Ranking minibinder variants against D-aminoacyl-tRNA deacylase

The target was a eukaryotic D-aminoacyl-tRNA deacylase.

Target sequence: MKAIIQRVKSSSVTVEGEVISEIKQGLMCLIGIGRDDTKEDAEYITRKILNLRLWKNEDGTKNWDRSVQQMDYEILFVSQFTLFAQLKGNKQSYHLAMAPELSKQFYLDFLENAKKSYKPEKIKDGRFGAMMDVQLINDGPVTIQLDSKEK

Starting binder: SNDPNFQDIRLVYDYPGMDLDEALEAAANRFDRNLEQLRGLAKSLSLTLDKKDGRFRAVMDYYAPRSLSLN

Modelled complex:
Amino acid sequence: MKAIIQRVKSSSVTVEGEVISEIKQGLMCLIGIGRDDTKEDAEYITRKILNLRLWKNEDGTKNWDRSVQQMDYEILFVSQFTLFAQLKGNKQSYHLAMAPELSKQFYLDFLENAKKSYKPEKIKDGRFGAMMDVQLINDGPVTIQLDSKEK
Amino acid sequence: SNDPNFQDIRLVYDYPGMDLDEALEAAANRFDRNLEQLRGLAKSLSLTLDKKDGRFRAVMDYYAPRSLSLN
Repeated sequence: MKAIIQRVKSSSVTVEGEVISEIKQGLMCLIGIGRDDTKEDAEYITRKILNLRLWKNEDGTKNWDRSVQQMDYEILFVSQFTLFAQLKGNKQSYHLAMAPELSKQFYLDFLENAKKSYKPEKIKDGRFGAMMDVQLINDGPVTIQLDSKEK
Repeated sequence: SNDPNFQDIRLVYDYPGMDLDEALEAAANRFDRNLEQLRGLAKSLSLTLDKKDGRFRAVMDYYAPRSLSLN
């Protein structure tokens, strides 16, 4: 399971001209689900997203001390199967991504677990399989790439 | 990218034998020290951290005055 985590000042998802989801400060996370992913992979990704130290401490003496959970910030998840792109020259293959008929339920289970592990009101998502305009204002930018198969 | 007095600086650091939390702490500290050497004068900056070839790798990009350098 792969994640691209971006520290944001704000982020939103627009579908068909309508804003369907938005956050203020927090994380925007692109989530890719692999064909061999299990519940353990999803739990690893959730734990890391919630606990990575990406914000200043209370008095500002340490720049990289507080997690999204410790800040009580929001998380926007967006499903992105193209994180499993395999390149041969300028051509892409996605054979390692989970099949669409399986990945939707896996993603919904992942979101439910993330809500239980943090707070339901702090977890936002896009619309699985929709054409989404994802807008963000980077805080940095700071980008962390996770792979549950490469701990 | 349009300012002739500014340059793009890319630095790549490897963190062999570290886990994610250790590598992020080391990369974050290096990122801050590099920005301090640039006297906080970067117009843009980024930090990317991922695992490649069995080790964590940080890529740090700065758009900073040509008169300054990193050591």

Every structure and every effect on binding described here came from computation, not from an experiment.

The first round tried Leu20Lys in the binder's first helix. The starting design could not be placed reliably on the target, so its residues had no assignable contacts. With Leu20Lys in place, the binder was predicted to underperform the parent sequence. Its placement was also uncertain, though a long, charged side chain may have been a poor replacement for a branched hydrocarbon.

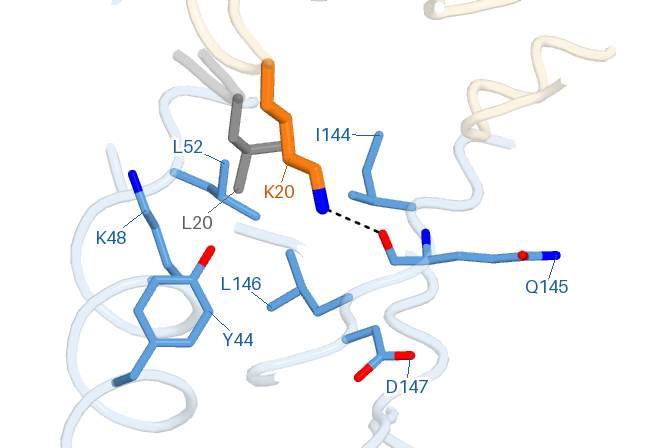
Leu20Lys near target Tyr44, Lys48, Leu52 and Leu146, with the old side chain gray, the new one orange and target residues blue. Throughout, dashed lines are the polar contacts of just the one model drawn; the text counts only contacts that most of the models share.

Round two made Lys51Glu in the binder's second strand, where the lysine's partners were unknown. The predicted effect was that binding got weaker. The variant had no dependable pose, so a cost from reversing the charge was only a guess.

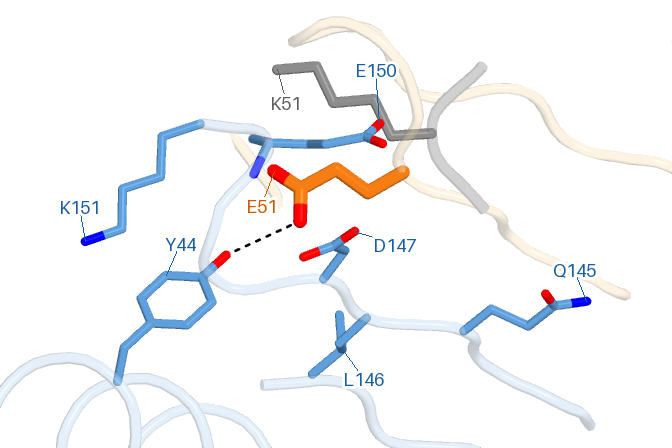
Lys51Glu with target Asp147, Glu150 and Lys151.

Round three returned to the helix with Asp21Asn, removing a negative charge while keeping the shape. The binder ended up with about the same predicted binding as before. Asn21 grazed target Lys48, apparently too lightly to matter, and the substitution was not kept.

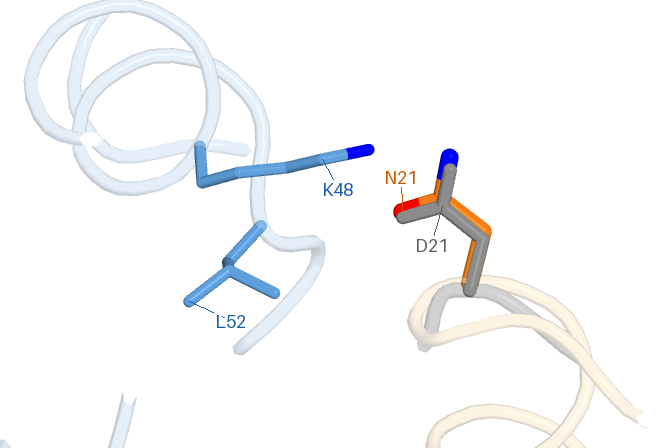
Asp21Asn with target Lys48 and Leu52.

Round four combined Leu47Ala + Lys51Glu in the second strand. The pair was computed to be unfavorable for binding, and no trustworthy pose emerged. Since Lys51Glu had already lost on its own, the part played by the alanine could not be judged.

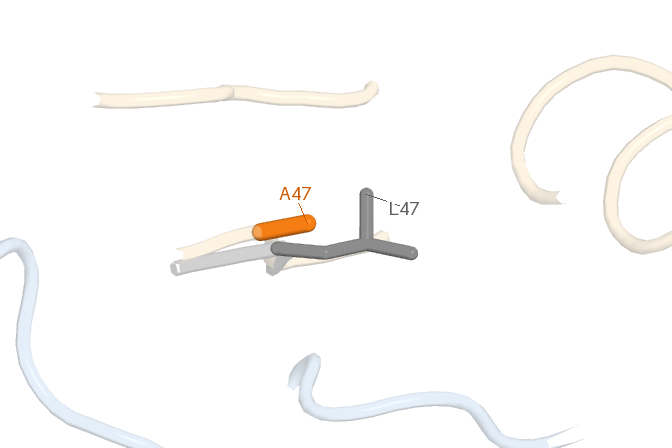
Leu47Ala, with the old binder laid onto the new pose and no target residue close enough to draw.

Round five tried Arg66Ser in a binder loop. Per the model, binding moved neither up nor down relative to the parent sequence. Ser66 made no lasting contact with the target, suggesting a position outside the interface.

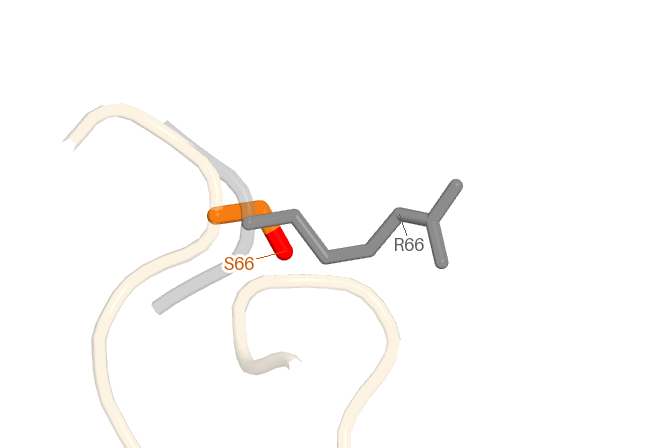
Arg66Ser, with no target residue close enough to draw.

Round six made Asp32Thr in the helix. With threonine there, the modelled binder underperformed the parent sequence. Its pose was unresolved, but losing the carboxylate or adding a beta-branched residue to a helix could each have contributed.

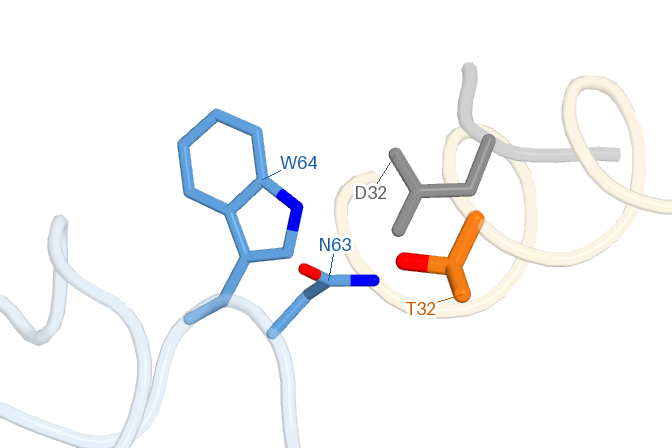
Asp32Thr with target Asn63 and Trp64.

Round seven revisited the strand with Lys51Asp. The expected effect was that binding got weaker, again without a reliable pose. Both acidic replacements had now ranked below lysine, which suggested that negative charge was unwelcome here.

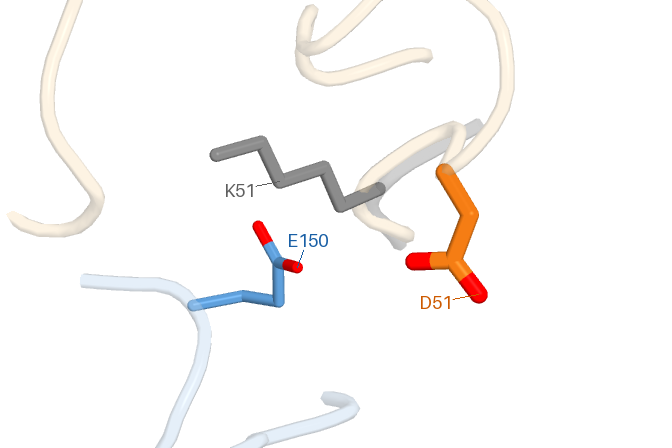
Lys51Asp with target Glu150, the old binder laid onto the new pose.

Round eight tried Leu20Met, keeping this helix position hydrophobic. The binder ended up binding worse in the prediction, with no firm contacts to explain why. Methionine, like lysine, is long and unbranched, so shape may have mattered as well as polarity.

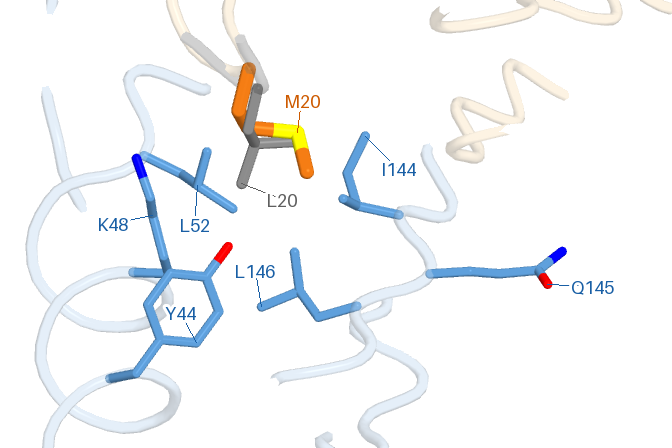
Leu20Met with target Tyr44, Lys48, Leu52 and Leu146.

Round nine made Leu24Pro, one helical turn farther along. The substitution was predicted to be unfavorable, and the binder's position remained uncertain. Proline lacks the backbone amide hydrogen that helices rely on, so it may have distorted the fold.

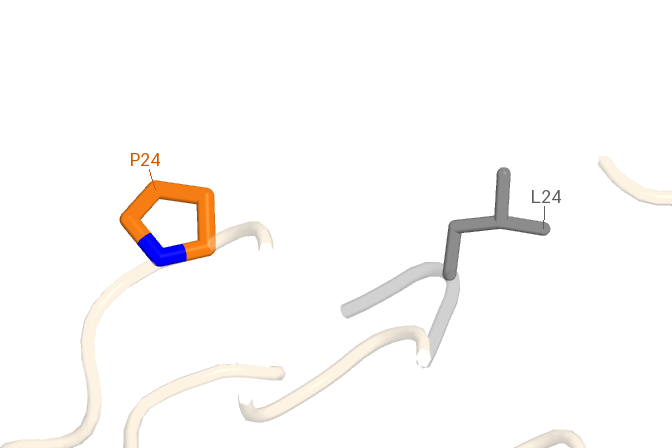
Leu24Pro, with the old binder laid onto the new pose and no target residue close enough to draw.

Round ten put Asp50Phe into the second strand, still on the starting design, where the aspartate had no known partner. Per the model, binding moved sharply upward. The binder now had a defined pose, with Phe50 resting against target Gln145. An aromatic ring offers a broad packing surface, and phenylalanine suits strands much better than aspartate, so it plausibly steadied the pairing between binder and target strands. This variant became the parent sequence.

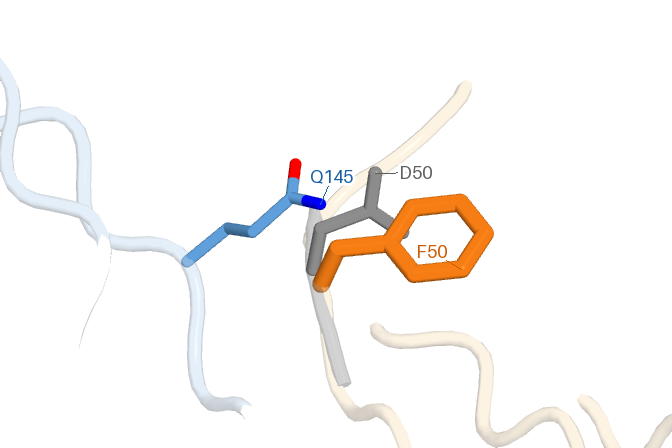
Asp50Phe with target Gln145.

Round eleven tried Leu20Val, where the leucine lay against target Lys48, Leu52 and Leu146. With valine in place, the binder was predicted to outperform the parent sequence. Val20 kept the same partners, so the contacts alone did not explain the gain. Together with the lysine and methionine results, it suggested a snug site that preferred a compact hydrophobic group. Val20 was carried forward.

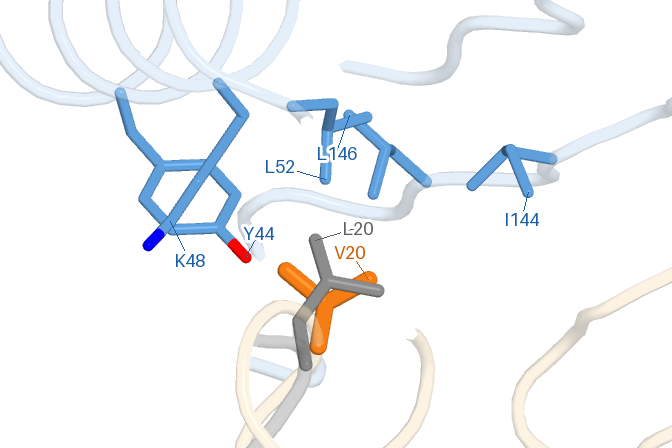
Leu20Val with target Lys48, Leu52 and Leu146.

Round twelve combined Asp21Glu + Leu45Ala. Asp21 formed a salt bridge with target Lys48, while Leu45, in the second strand, only brushed target Gly140 and Pro141. The computed effect was that binding got stronger. Glu21 kept the salt bridge and also packed against Lys48, Ala45 made the same faint contacts as leucine, and binder Asp32 stopped packing against target Asn63. Glutamate's extra reach may have helped, but neither substitution was tested alone. Both entered the parent sequence.

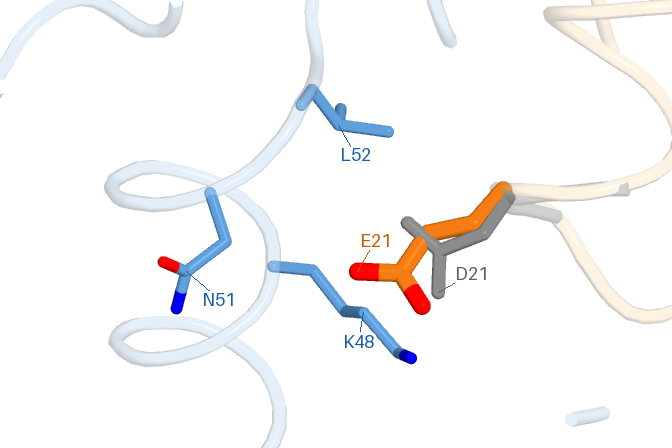
Asp21Glu with target Lys48, Asn51 and Leu52.

Round thirteen made Val20Asn + Leu47His. Val20 sat against target Lys48, Leu52 and Leu146, and Leu47 leaned on target Trp64 while its backbone hydrogen-bonded to those of Pro141 and Thr143. The binder ended up with far worse predicted binding and could no longer be placed with confidence. Putting polar groups at two hydrophobic contacts was the probable cause, although the blame could not be divided between them.

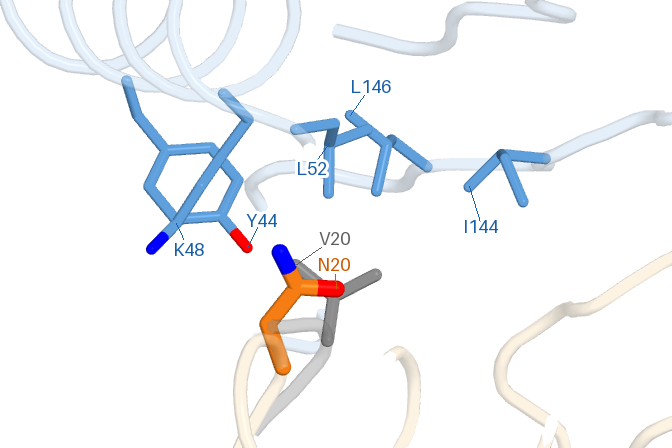
Val20Asn with target Lys48, Leu52 and Leu146, the variant laid onto the earlier design's pose.

Round fourteen tried Glu25Met at a helix position that had no consistent contact with the target. The substitution was computed to be neutral for binding. Met25 just reached target Trp64, presumably burying too little surface to help, and Glu25 stayed.

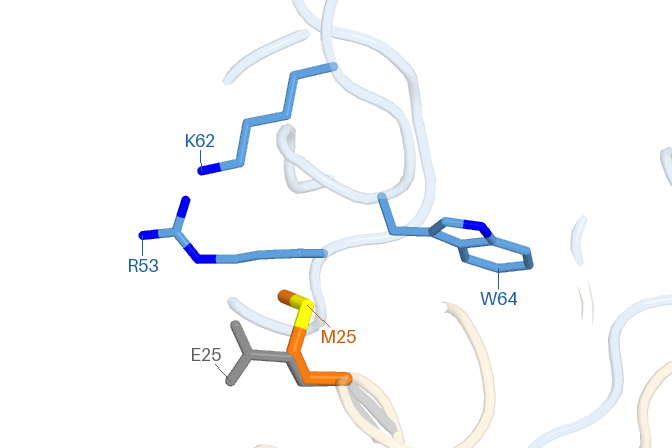
Glu25Met with target Arg53, Lys62 and Trp64.

Round fifteen made Ser46Ile in the strand, where serine rested on target Pro141. Modelled binding moved downward relative to the parent sequence. Ile46 still met Pro141, and binder Leu47 gained packing against target Val142, so the contacts did not account for the loss. The site may simply have suited a small or polar residue.

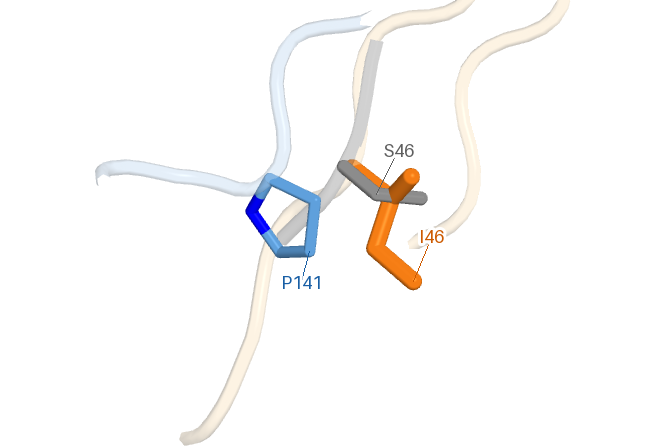
Ser46Ile with target Pro141.

Round sixteen tried Leu49Ile. Leu49 packed against target Ile144 and shared backbone hydrogen bonds with Thr143 and Gln145. With isoleucine in place, the binder matched the parent sequence in the prediction. All those contacts survived, and binder Leu47 again picked up target Val142. Either isomer seemed able to support the strand pairing, and leucine was retained.

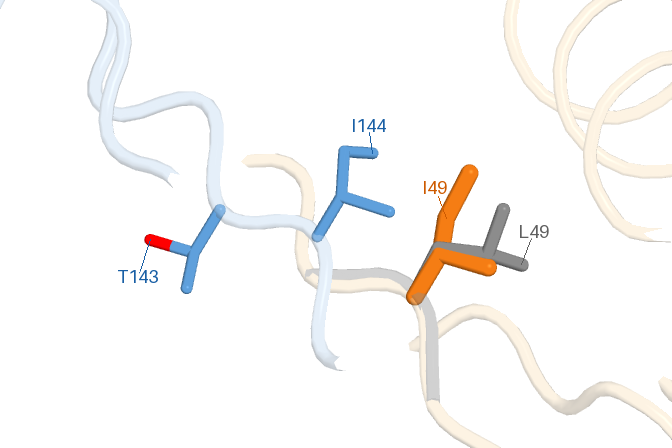
Leu49Ile with target Thr143 and Ile144.

Round seventeen combined Ala28Gly + Asn29Asp in the helix. Ala28 lay against target Trp64, and Asn29 had no regular partner. The predicted effect was that binding got neither stronger nor weaker. The Gly28 backbone hydrogen-bonded to Trp64, which Asp29 touched lightly. Elsewhere, binder Leu24 packed against Trp64, binder Asp32 against target Asn63, and binder Glu25 formed a salt bridge with target Lys62. These gains may have been offset by losing the alanine methyl and by glycine's poor fit in helices. The pair was not kept.

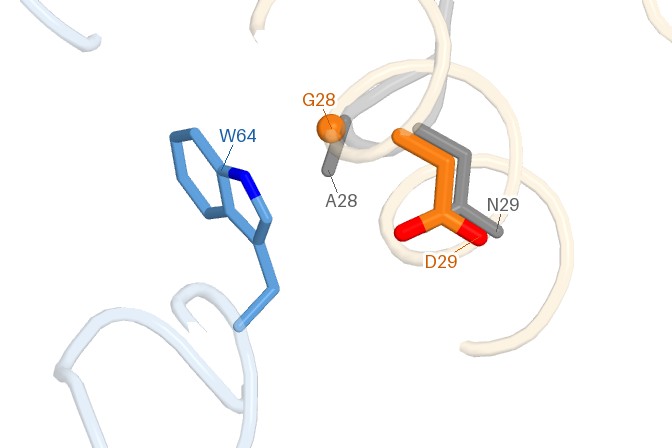
Ala28Gly + Asn29Asp with target Trp64.

Round eighteen made Leu24Ala, where the leucine nestled against target Leu52 and Leu54. The binder ended up binding far worse, according to the model. Ala24 only skimmed Leu52, and binder Val20 lost its own packing on that residue. New contacts from binder Asp32 to target Asn63 and from binder Phe56 to target Lys151 did not compensate. Leu24 therefore appeared to anchor the helix on this hydrophobic patch, a role proline would also have filled poorly.

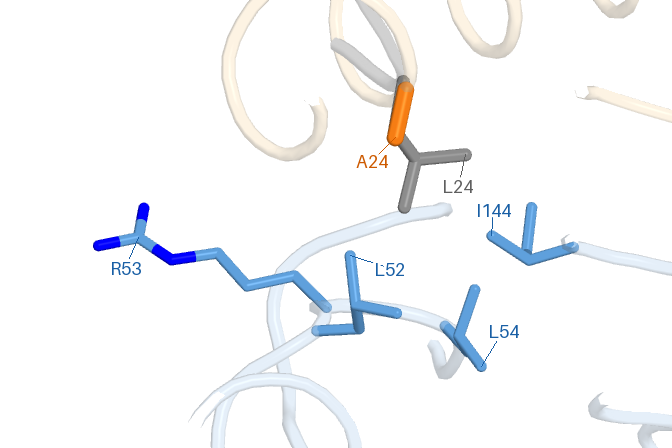
Leu24Ala with target Leu52, Arg53, Leu54 and Ile144.

Round nineteen tried Thr48Gln in the strand, where threonine packed against target Thr143. Predicted binding moved neither up nor down. Gln48 made only a glancing contact with Thr143, suggesting that close packing there contributed little, and the parent sequence was unchanged.

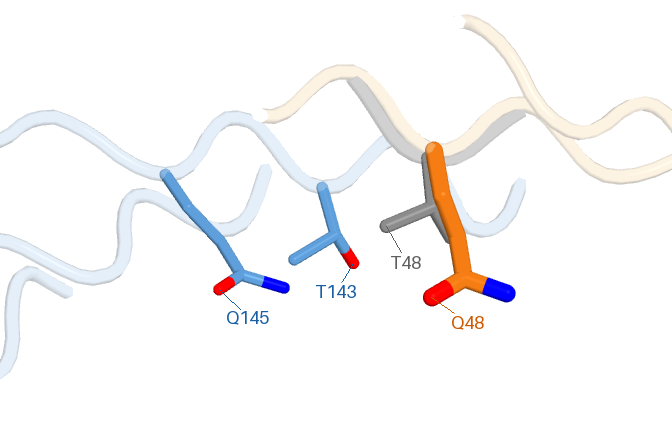
Thr48Gln with target Thr143 and Gln145.

The top-ranked variant of the series carried Leu20Val + Asp21Glu + Leu45Ala + Asp50Phe. It had a confidently modelled interface and was predicted to bind far better than the starting design.

Its sequence: SNDPNFQDIRLVYDYPGMDVEEALEAAANRFDRNLEQLRGLAKSASLTLFKKDGRFRAVMDYYAPRSLSLN

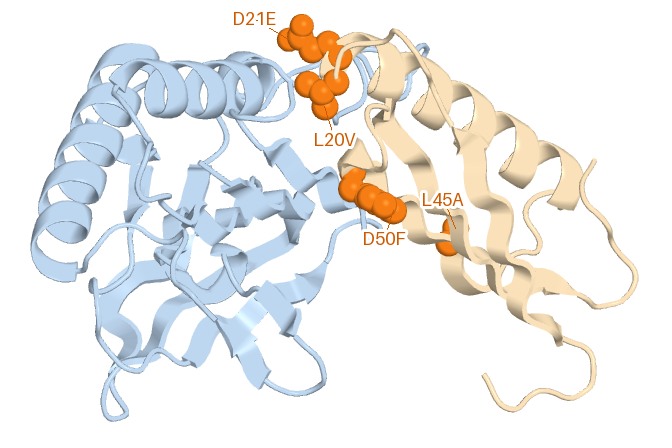
The whole final complex, with the target pale blue, the binder pale orange and the side chains that differ from the start as orange spheres.

Overall, the predictions favored a binder that paired one strand with the target's Pro141 to Gln145 segment and laid a helix over the neighboring hydrophobic surface. On the binder strand, Leu47 and Leu49 supplied the backbone hydrogen bonds and packed against target Trp64 and Ile144, respectively, with isoleucine equally acceptable at 49. Position 50, facing target Gln145, did far better with phenylalanine than with aspartate. Serine was preferred to isoleucine at 46, and position 48 took threonine or glutamine. Binder Lys51 lay against target Glu150 and Lys151 and hydrogen-bonded to the latter's backbone, and the nearby glutamate may explain why acids fared poorly there.

On the binder helix, the predictions favored a compact hydrophobic residue at 20 and a full-sized one such as leucine at 24, both against target Leu52. The best variant also had Glu21 paired with target Lys48, Ala28 and Phe31 against target Trp64, and Asp32 hydrogen-bonded to target Asn63 and Trp64, though Phe31 was never varied. The substitutions to avoid, by these predictions, were long unbranched side chains at 20, alanine or proline at 24, threonine at 32, isoleucine at 46, negative charge at 51, and polar residues at 20 and 47 together.